# Fitting a Minibinder to the Loops of Azurin

An exposed methionine marked the site studied here, a patch of largely nonpolar loops flanked by a short helix and several charged residues. The target was azurin, a small copper protein of electron transfer, from Bordetella parapertussis. All structures and binding outcomes described here were computational predictions, and none came from an assay.

Target sequence: AECSVDIAGTDQMQFDKKAIEVSKSCKQFTVNLKHTGKLPRNVMGHNWVLTKTADMQAVEKDGIAAGLDNQYLKAGDTRVLAHTKVLGGGESDSVTFDVAKLAAGDDYTFFCSFPGHGALMKGTLKLVD

Starting binder, 88 residues: DLRLIYIQEVDIEDKDGETYTPRLDAYLNLDDEDEIILKYYDDDGNLLPMAKIDLEDFKIMLKKQGDENDIPYTSDNYTVKETRNYYV

Predicted starting complex, target first:
């Protein structure tokens, strides 16, 4: 099974994927985020942030005050399981995390924490087979 | 019903030297005054997807972005030359 995924964030404020499946056979999983648009990171910035679904809203809200230089994430936020940097158009970043952080039966959400983006830029992540 | 309350224009130069000015308009939803609608426009004036943010978070965003947007930003793919903010 493949232990990585490519995902794009666009100037249309969309991820190109709504669901990510992580195989139990993977020890580590890598997310390769690319911003395929032209707009800069302070205007239409995108990151990929993974939390338990129940934690998404609080992480998103706390991230607004953290600002762009902190990737719109509260410093030391243990609810964040993995995250990329905030990207502007044409930029790329990758994050690798241990699959052991995930539990079968738990619900996980990935989203962009840039202020206002999370309602449209979110999706599910599940540990499978 | 929406009332325009804030406009941001950003002057950008891409890596090929071409310049463009996207725009963000923020509206207060007069039917739900805790809700702000953000409308993003590209350089040609085409509306990009809208975002929603509550009023409290919008105020925090503006304060933090104001502190950060006074410094020009450059990457391999673009330079942000100037950001202009208008409060309506």
């Amino acid at each position: 099974a493949e232990c990585s995924v490519d995902i794009a964030g666009t100037d249309q404020m969309q991820f190109d994927k709504k669901a990510i499946e992580v195989s139990k056979s993977c020890k580590q999983f890598t997310v390769n985020l690319k911003h395929t648009g032209k707009l800069p990171r302070n205007v239409m910035g995108h990151n990929w942030v993974l939390t338990k679904t129940a934690d998404m809203q609080a992480v998103e809200k706390d991230g607004i005050a953290a600002g762009l230089d902190n990737q719109y994430l509260k410093a030391g936020d243990t609810r964040v399981l993995a995250h990329t940097k905030v990207l502007g158009g044409g930029e790329s970043d990758s994050v690798t995390f241990d699959v052991a952080k995930l539990a079968a039966g738990d619900d996980y959400t990935f989203f962009c924490s840039f202020p206002g983006h999370g309602a449209l830029m979110k999706g599910t992540l599940k540990l499978v087979d | 019903d929406l009332r325009l309350i804030y406009i941001q224009e950003v002057d950008i130069e891409d890596k090929d030297g071409e310049t463009y000015t996207p725009r963000l308009d923020a509206y207060l939803n007069l039917d739900d005054e805790d809700e702000i609608i953000l409308k993003y426009y590209d350089d040609d004036g085409n509306l990009l997807p809208m975002a929603k943010i509550d009023l409290e978070d919008f105020k925090i965003m503006l304060k933090k972005q104001g502190d950060e947007n006074d410094i020009p930003y450059t990457s391999d793919n673009y330079t942000v030359k100037e950001t202009r903010n208008y409060y309506v």

Each round made substitutions in the template, meaning the best binder so far, and was judged against it.

## Round 1. Ile53Met

Ile53Met moved predicted binding in neither direction. The isoleucine, on the binder's fifth strand, had rested against target Pro115, whereas methionine only grazed Ile64, Pro115 and Gly116. A broader, looser fit may have balanced the loss of a snug one. The template kept isoleucine.

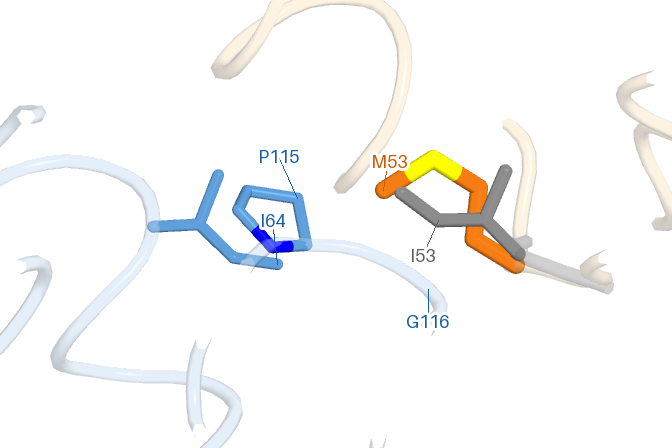
Ile53Met beside target Ile64, Pro115 and Gly116, with the old side chain gray, the new one orange and target residues blue. The close-ups each come from a single predicted structure, whose polar contacts are dashed; only those that persist from model to model count as bonds in the text.

## Round 2. Leu24Ile + Ile60Thr

The Leu24Ile + Ile60Thr binder was predicted to bind more strongly than the template. On the third strand, leucine had made no lasting contact, but isoleucine met target Val43. In the binder's helix, threonine lay against target Ile64 and Ala65, as isoleucine had.

The new nonpolar contact, made by a β-branched residue well suited to a strand, was a plausible cause, although neither substitution was tested alone. Both were carried forward.

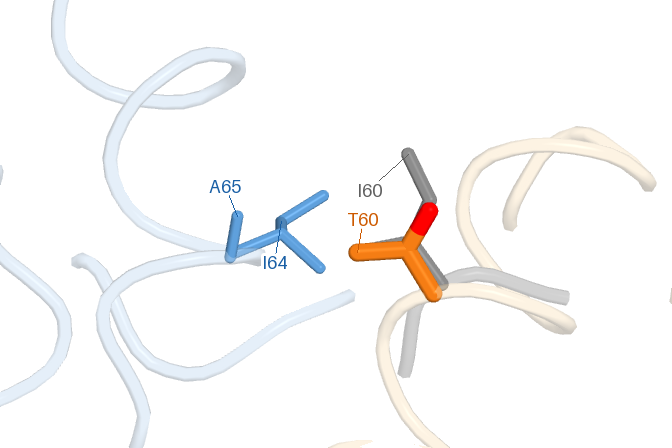
Ile60Thr beside target Ile64 and Ala65.

## Round 3. Tyr73Glu

With Tyr73Glu, the modelled association seemed to deteriorate. The sixth-strand tyrosine had leaned on target Arg41 and hydrogen-bonded to Glu91. Glutamate formed a salt bridge with Arg41 and touched Asn42. Elsewhere, binder Asn77 gained a hydrogen bond to the backbone of target Gly89, while binder Tyr40 and Tyr78 lost their packing against target Val43 and Glu91, respectively.

Charged groups are costly to strip of water, and the ion pair apparently did not repay the loss of the aromatic ring. Tyrosine stayed.

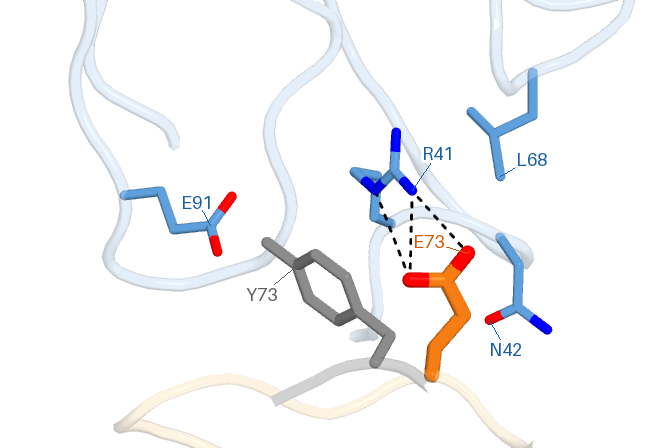
Tyr73Glu among target Arg41, Asn42, Leu68 and Glu91.

## Round 4. Pro49Ala

The computed interaction of the Pro49Ala variant gained strength over the template. Proline, on the fifth strand, had contacted target Gln12, and alanine reached Met13 as well. Removing the ring may have let the strand settle closer to that nonpolar side chain, since proline restricts the backbone and lacks an amide hydrogen. Alanine entered the template.

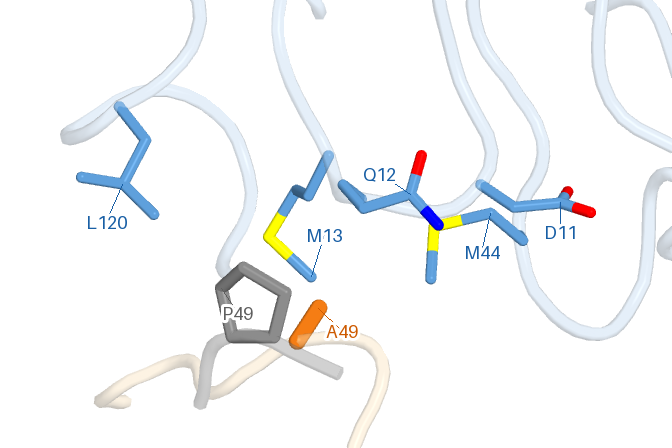
Pro49Ala with target Asp11, Gln12, Met13, Met44 and Leu120.

## Round 5. Lys52Leu

Lys52Leu was likely a wash for predicted binding. Both side chains merely brushed target Gly116, so the added hydrophobicity presumably had little surface to cover. Nearby, binder Leu48 picked up target Leu39, and binder Ala49 parted from target Met13. Lysine was retained.

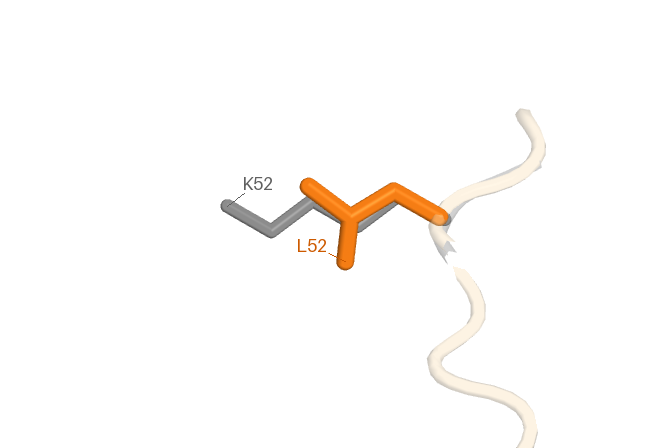
Lys52Leu, with no target residue near enough to be drawn.

## Round 6. Tyr20Trp + Thr60Leu

Tyr20Trp + Thr60Leu left predicted binding level. The second-strand tyrosine had lain against target Lys38 and hydrogen-bonded to its backbone. Tryptophan gave up that bond but covered both Lys38 and Leu39. Leucine met the same target residues as threonine, Ile64 and Ala65, and binder Tyr73 lost a hydrogen bond to target Arg41.

The larger side chains brought no net benefit, though opposing effects could have cancelled. Neither was adopted.

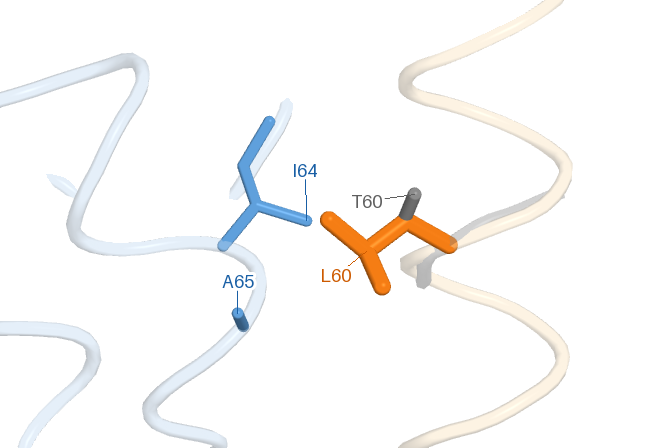
Thr60Leu beside target Ile64 and Ala65.

## Round 7. Lys52Thr + Ile53Gln

The Lys52Thr + Ile53Gln binder was expected to bind about as strongly as the template. Threonine, like lysine, only skimmed target Gly116. Glutamine preserved the isoleucine's contact with target Pro115 and extended it to Gly116, while the hydrogen bond from binder Tyr73 to target Arg41 disappeared. The methylene groups of glutamine may have stood in for a hydrocarbon side chain. The template was unchanged.

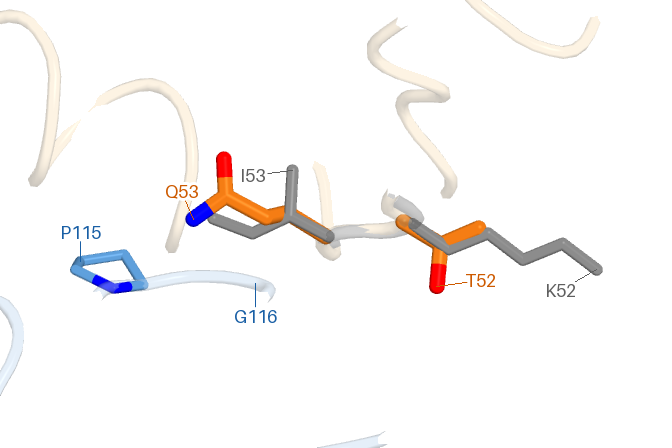
Lys52Thr + Ile53Gln near target Pro115 and Gly116.

## Round 8. Thr83Trp

With Thr83Trp, the modelled association seemed to improve. Threonine, on the seventh strand, had scarcely reached target Asn42, but tryptophan lay against both Asn42 and Val43. The broad indole ring probably spanned a gap to this loop, outweighing the contact that binder Tyr40 lost with target Val43. Tryptophan was carried forward.

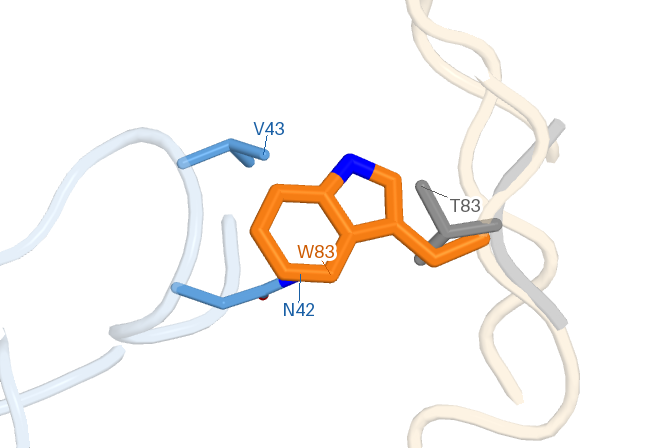
Thr83Trp beside target Asn42 and Val43.

## Round 9. Ile24Met

The computed interaction of the Ile24Met variant lost strength against the template. Isoleucine had sat against target Val43, whereas methionine, like the original leucine, found no stable partner. All three are hydrophobic, so shape was the likelier distinction: branching next to the backbone may have held a methyl group where the valine could meet it. Isoleucine remained.

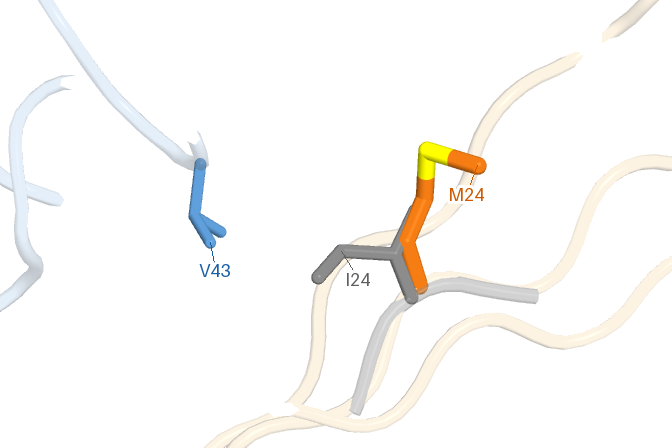
Ile24Met near target Val43.

## Round 10. Gln8Val

Gln8Val was likely a setback for predicted binding. The first-strand glutamine had made glancing contact with target Val43, and the shorter valine made none that persisted. Binder Glu68 lost its hydrogen bond to the backbone of target Asp69, and binder Tyr78 its packing against target Glu91, although binder Gln65 gained a bond to the backbone of target Asn42.

These scattered changes suggested a shift in how the binder sat, since the local contact explained little. Glutamine was kept.

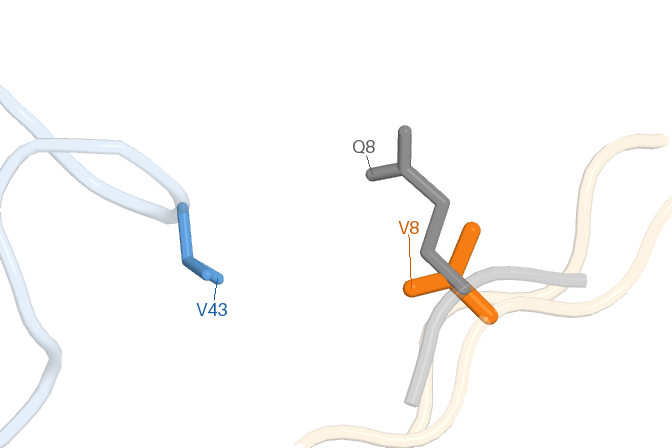
Gln8Val near target Val43.

## Round 11. Glu68Asp + Trp83Thr

Glu68Asp + Trp83Thr sent predicted binding downward. From the binder's helix, glutamate had nestled against target Gly67, Leu68 and Asp69 and hydrogen-bonded to the backbone of Leu68 and Asp69. Aspartate, a methylene shorter, retained only the unfavorable closeness to the negative charge of Asp69.

Threonine surrendered the tryptophan's hold on target Asn42 and Val43, while binder Tyr40 regained the valine. Because this reversed an earlier gain, the decline could not be assigned to aspartate alone. Both substitutions were dropped.

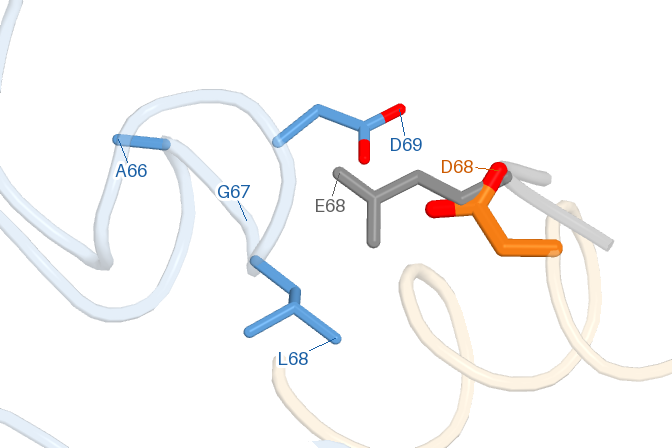
Glu68Asp beside target Ala66, Gly67, Leu68 and Asp69.

## Round 12. Ile53Val

The Ile53Val binder was predicted to bind more weakly than the template. Where isoleucine had pressed against target Pro115, valine only grazed Pro115 and Gly116. Methionine had been tolerated here, as had glutamine in a paired substitution, so reach appeared to matter more than branching. Isoleucine stayed.

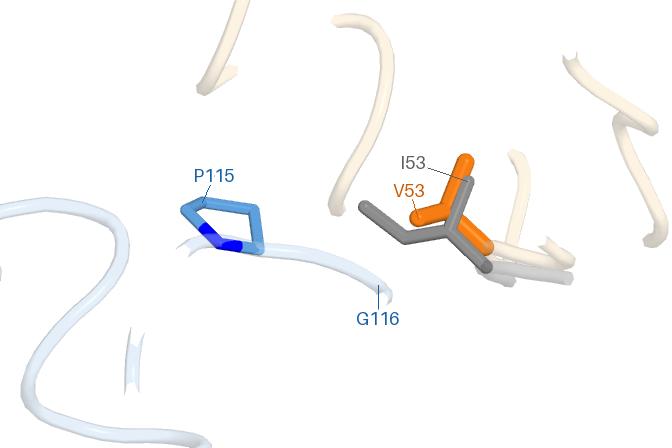
Ile53Val near target Pro115 and Gly116.

## Round 13. Tyr40Met + Lys52Thr

With Tyr40Met + Lys52Thr, the modelled association seemed to weaken. Methionine maintained the fourth-strand tyrosine's contact with target Met44, and binder position 52 remained at the fringe of target Gly116. However, binder Glu68 and Trp83 lost packing against target Asp69 and Val43, respectively.

Earlier variants at position 52 had been neutral, which cast suspicion on the loss of the rigid aromatic ring without proving it responsible. Neither substitution was kept.

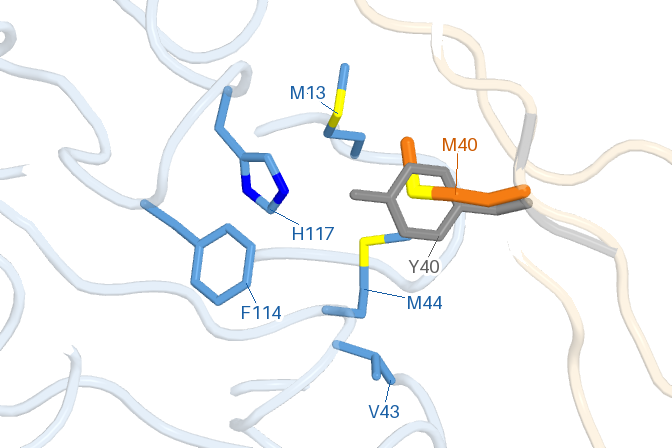
Tyr40Met among target Met13, Val43, Met44, Phe114 and His117.

## Round 14. Glu68Ile

The computed interaction of the Glu68Ile variant fell below the template's in strength. Isoleucine made no sustained contact, forfeiting the glutamate's packing and backbone hydrogen bonds along the target loop from Gly67 to Asp69. Binder Ala49 and Tyr78 also lost packing against target Met13 and Glu91, while binder Gln65 bonded to the backbone of target Asn42.

Relief from charge repulsion apparently counted for less than hydrogen bonds that a hydrocarbon side chain could not make. Glutamate was retained.

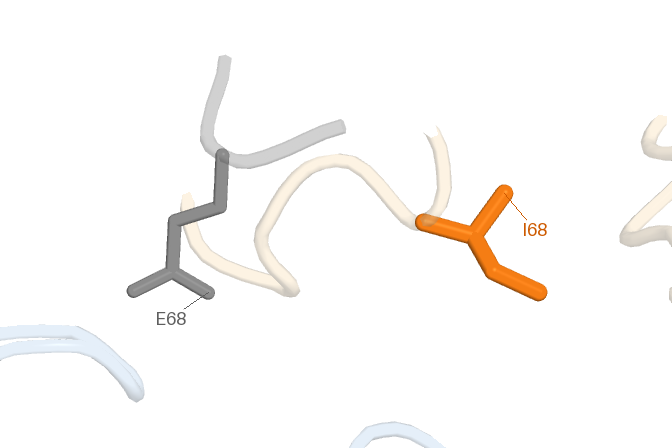
Glu68Ile, with the old binder superimposed on the new pose and no target residue near enough to be drawn.

## Round 15. Tyr20Leu

Tyr20Leu likely made no difference to predicted binding. Tyrosine had rested on target Lys38 and Leu39 in this template, and leucine only brushed Lys38. Together with the earlier tryptophan variant, this suggested a permissive position whose contacts contributed little. The template kept tyrosine.

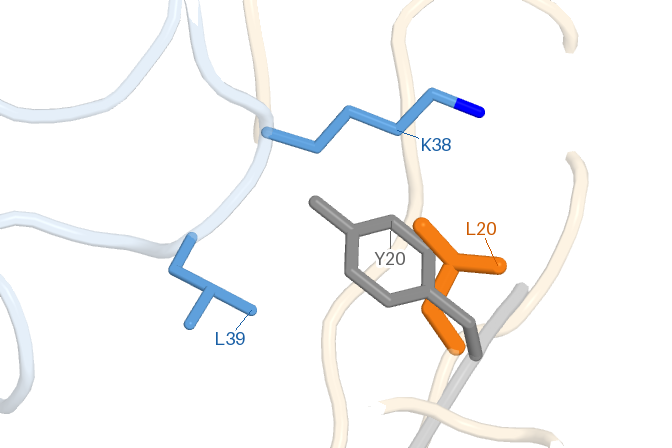
Tyr20Leu near target Lys38 and Leu39.

## Round 16. Glu68Lys

For Glu68Lys, the direction of predicted binding was downward. A positive charge might have paired with target Asp69, but lysine formed no enduring contact, and binder Ala49 slipped from target Met13. A lysine side chain cannot accept hydrogen bonds from backbone amides, so glutamate's fit to the loop probably mattered more than charge complementarity. Glutamate stayed.

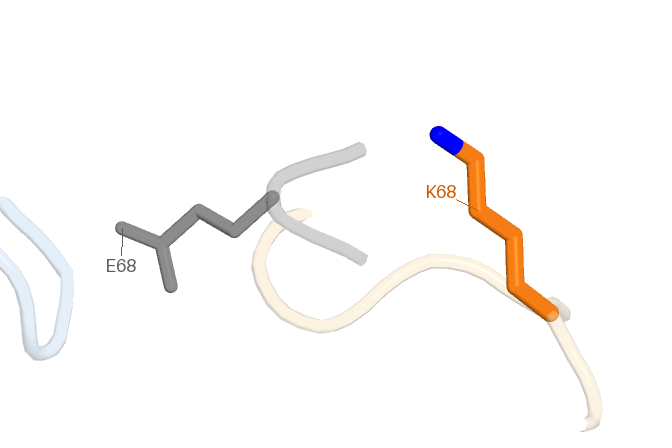
Glu68Lys, with the old binder overlaid on the new pose and no target residue within drawing range.

## Round 17. Pro22Trp

Pro22Trp was predicted to be a large setback. Proline, in a binder loop, had contacted target Leu39, and tryptophan reached Val43 and Met44 as well. Yet binder Ile24 lost target Val43, and binder Glu68 lost both its packing and its backbone hydrogen bond with target Asp69.

The indole may have acted as a wedge in an already filled space, or the loop may have needed proline's rigidity. Proline was retained.

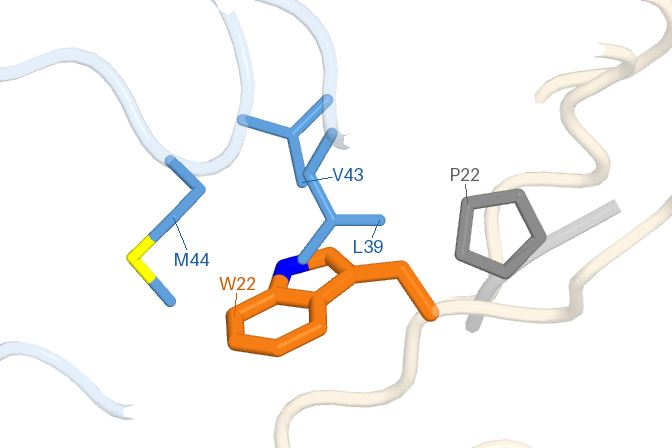
Pro22Trp among target Leu39, Val43 and Met44.

## The resulting binder

The best design was the template established in round 8, carrying Leu24Ile + Pro49Ala + Ile60Thr + Thr83Trp. It was predicted to bind far better than the starting design, and its interface was modelled with confidence.

Final sequence: DLRLIYIQEVDIEDKDGETYTPRIDAYLNLDDEDEIILKYYDDDGNLLAMAKIDLEDFKTMLKKQGDENDIPYTSDNYTVKEWRNYYV

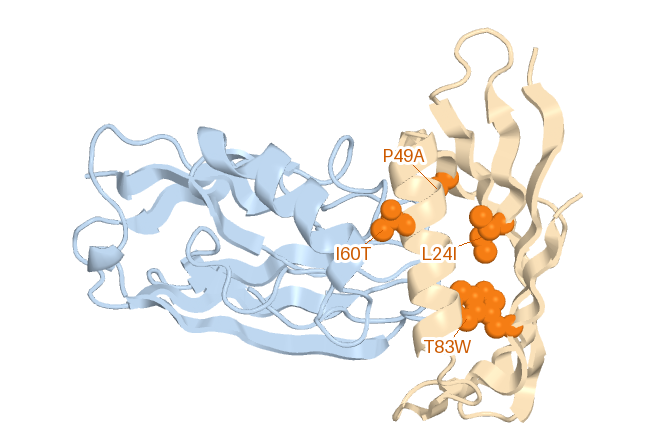
The whole final complex, with the target pale blue, the binder pale orange and side chains that differ from the start as orange spheres.

## What azurin asked of a binder

The predictions favored nonpolar side chains sized to the target's loops. On the binder, that meant isoleucine at 24 against target Val43, tryptophan at 83 across Asn42 and Val43, and a small alanine at 49 beside Gln12 and Met13. Binder position 53 seemed to need enough length to reach target Pro115, and an aromatic ring was probably preferred at binder position 40, facing target Met44.

Among polar contacts, the predictions favored binder Glu68 as an acceptor for the backbone of target Leu68 and Asp69, despite the neighboring like charge, and binder Tyr73 against target Arg41. Salt bridges from binder Asp54 and Asp57 to target Lys61, and hydrogen bonds from binder Ser75 and Tyr78 to target Glu91, were present in the starting and final models but went untested. Binder positions 20, 52 and perhaps 60 appeared tolerant.

The predictions disfavored tryptophan at binder position 22, methionine at 24, valine at 8 or 53, isoleucine or lysine at 68, and glutamate at 73. Added bulk was predicted to help where there seemed to be a gap to fill, while an opposite charge did not make up for a side chain that already fitted.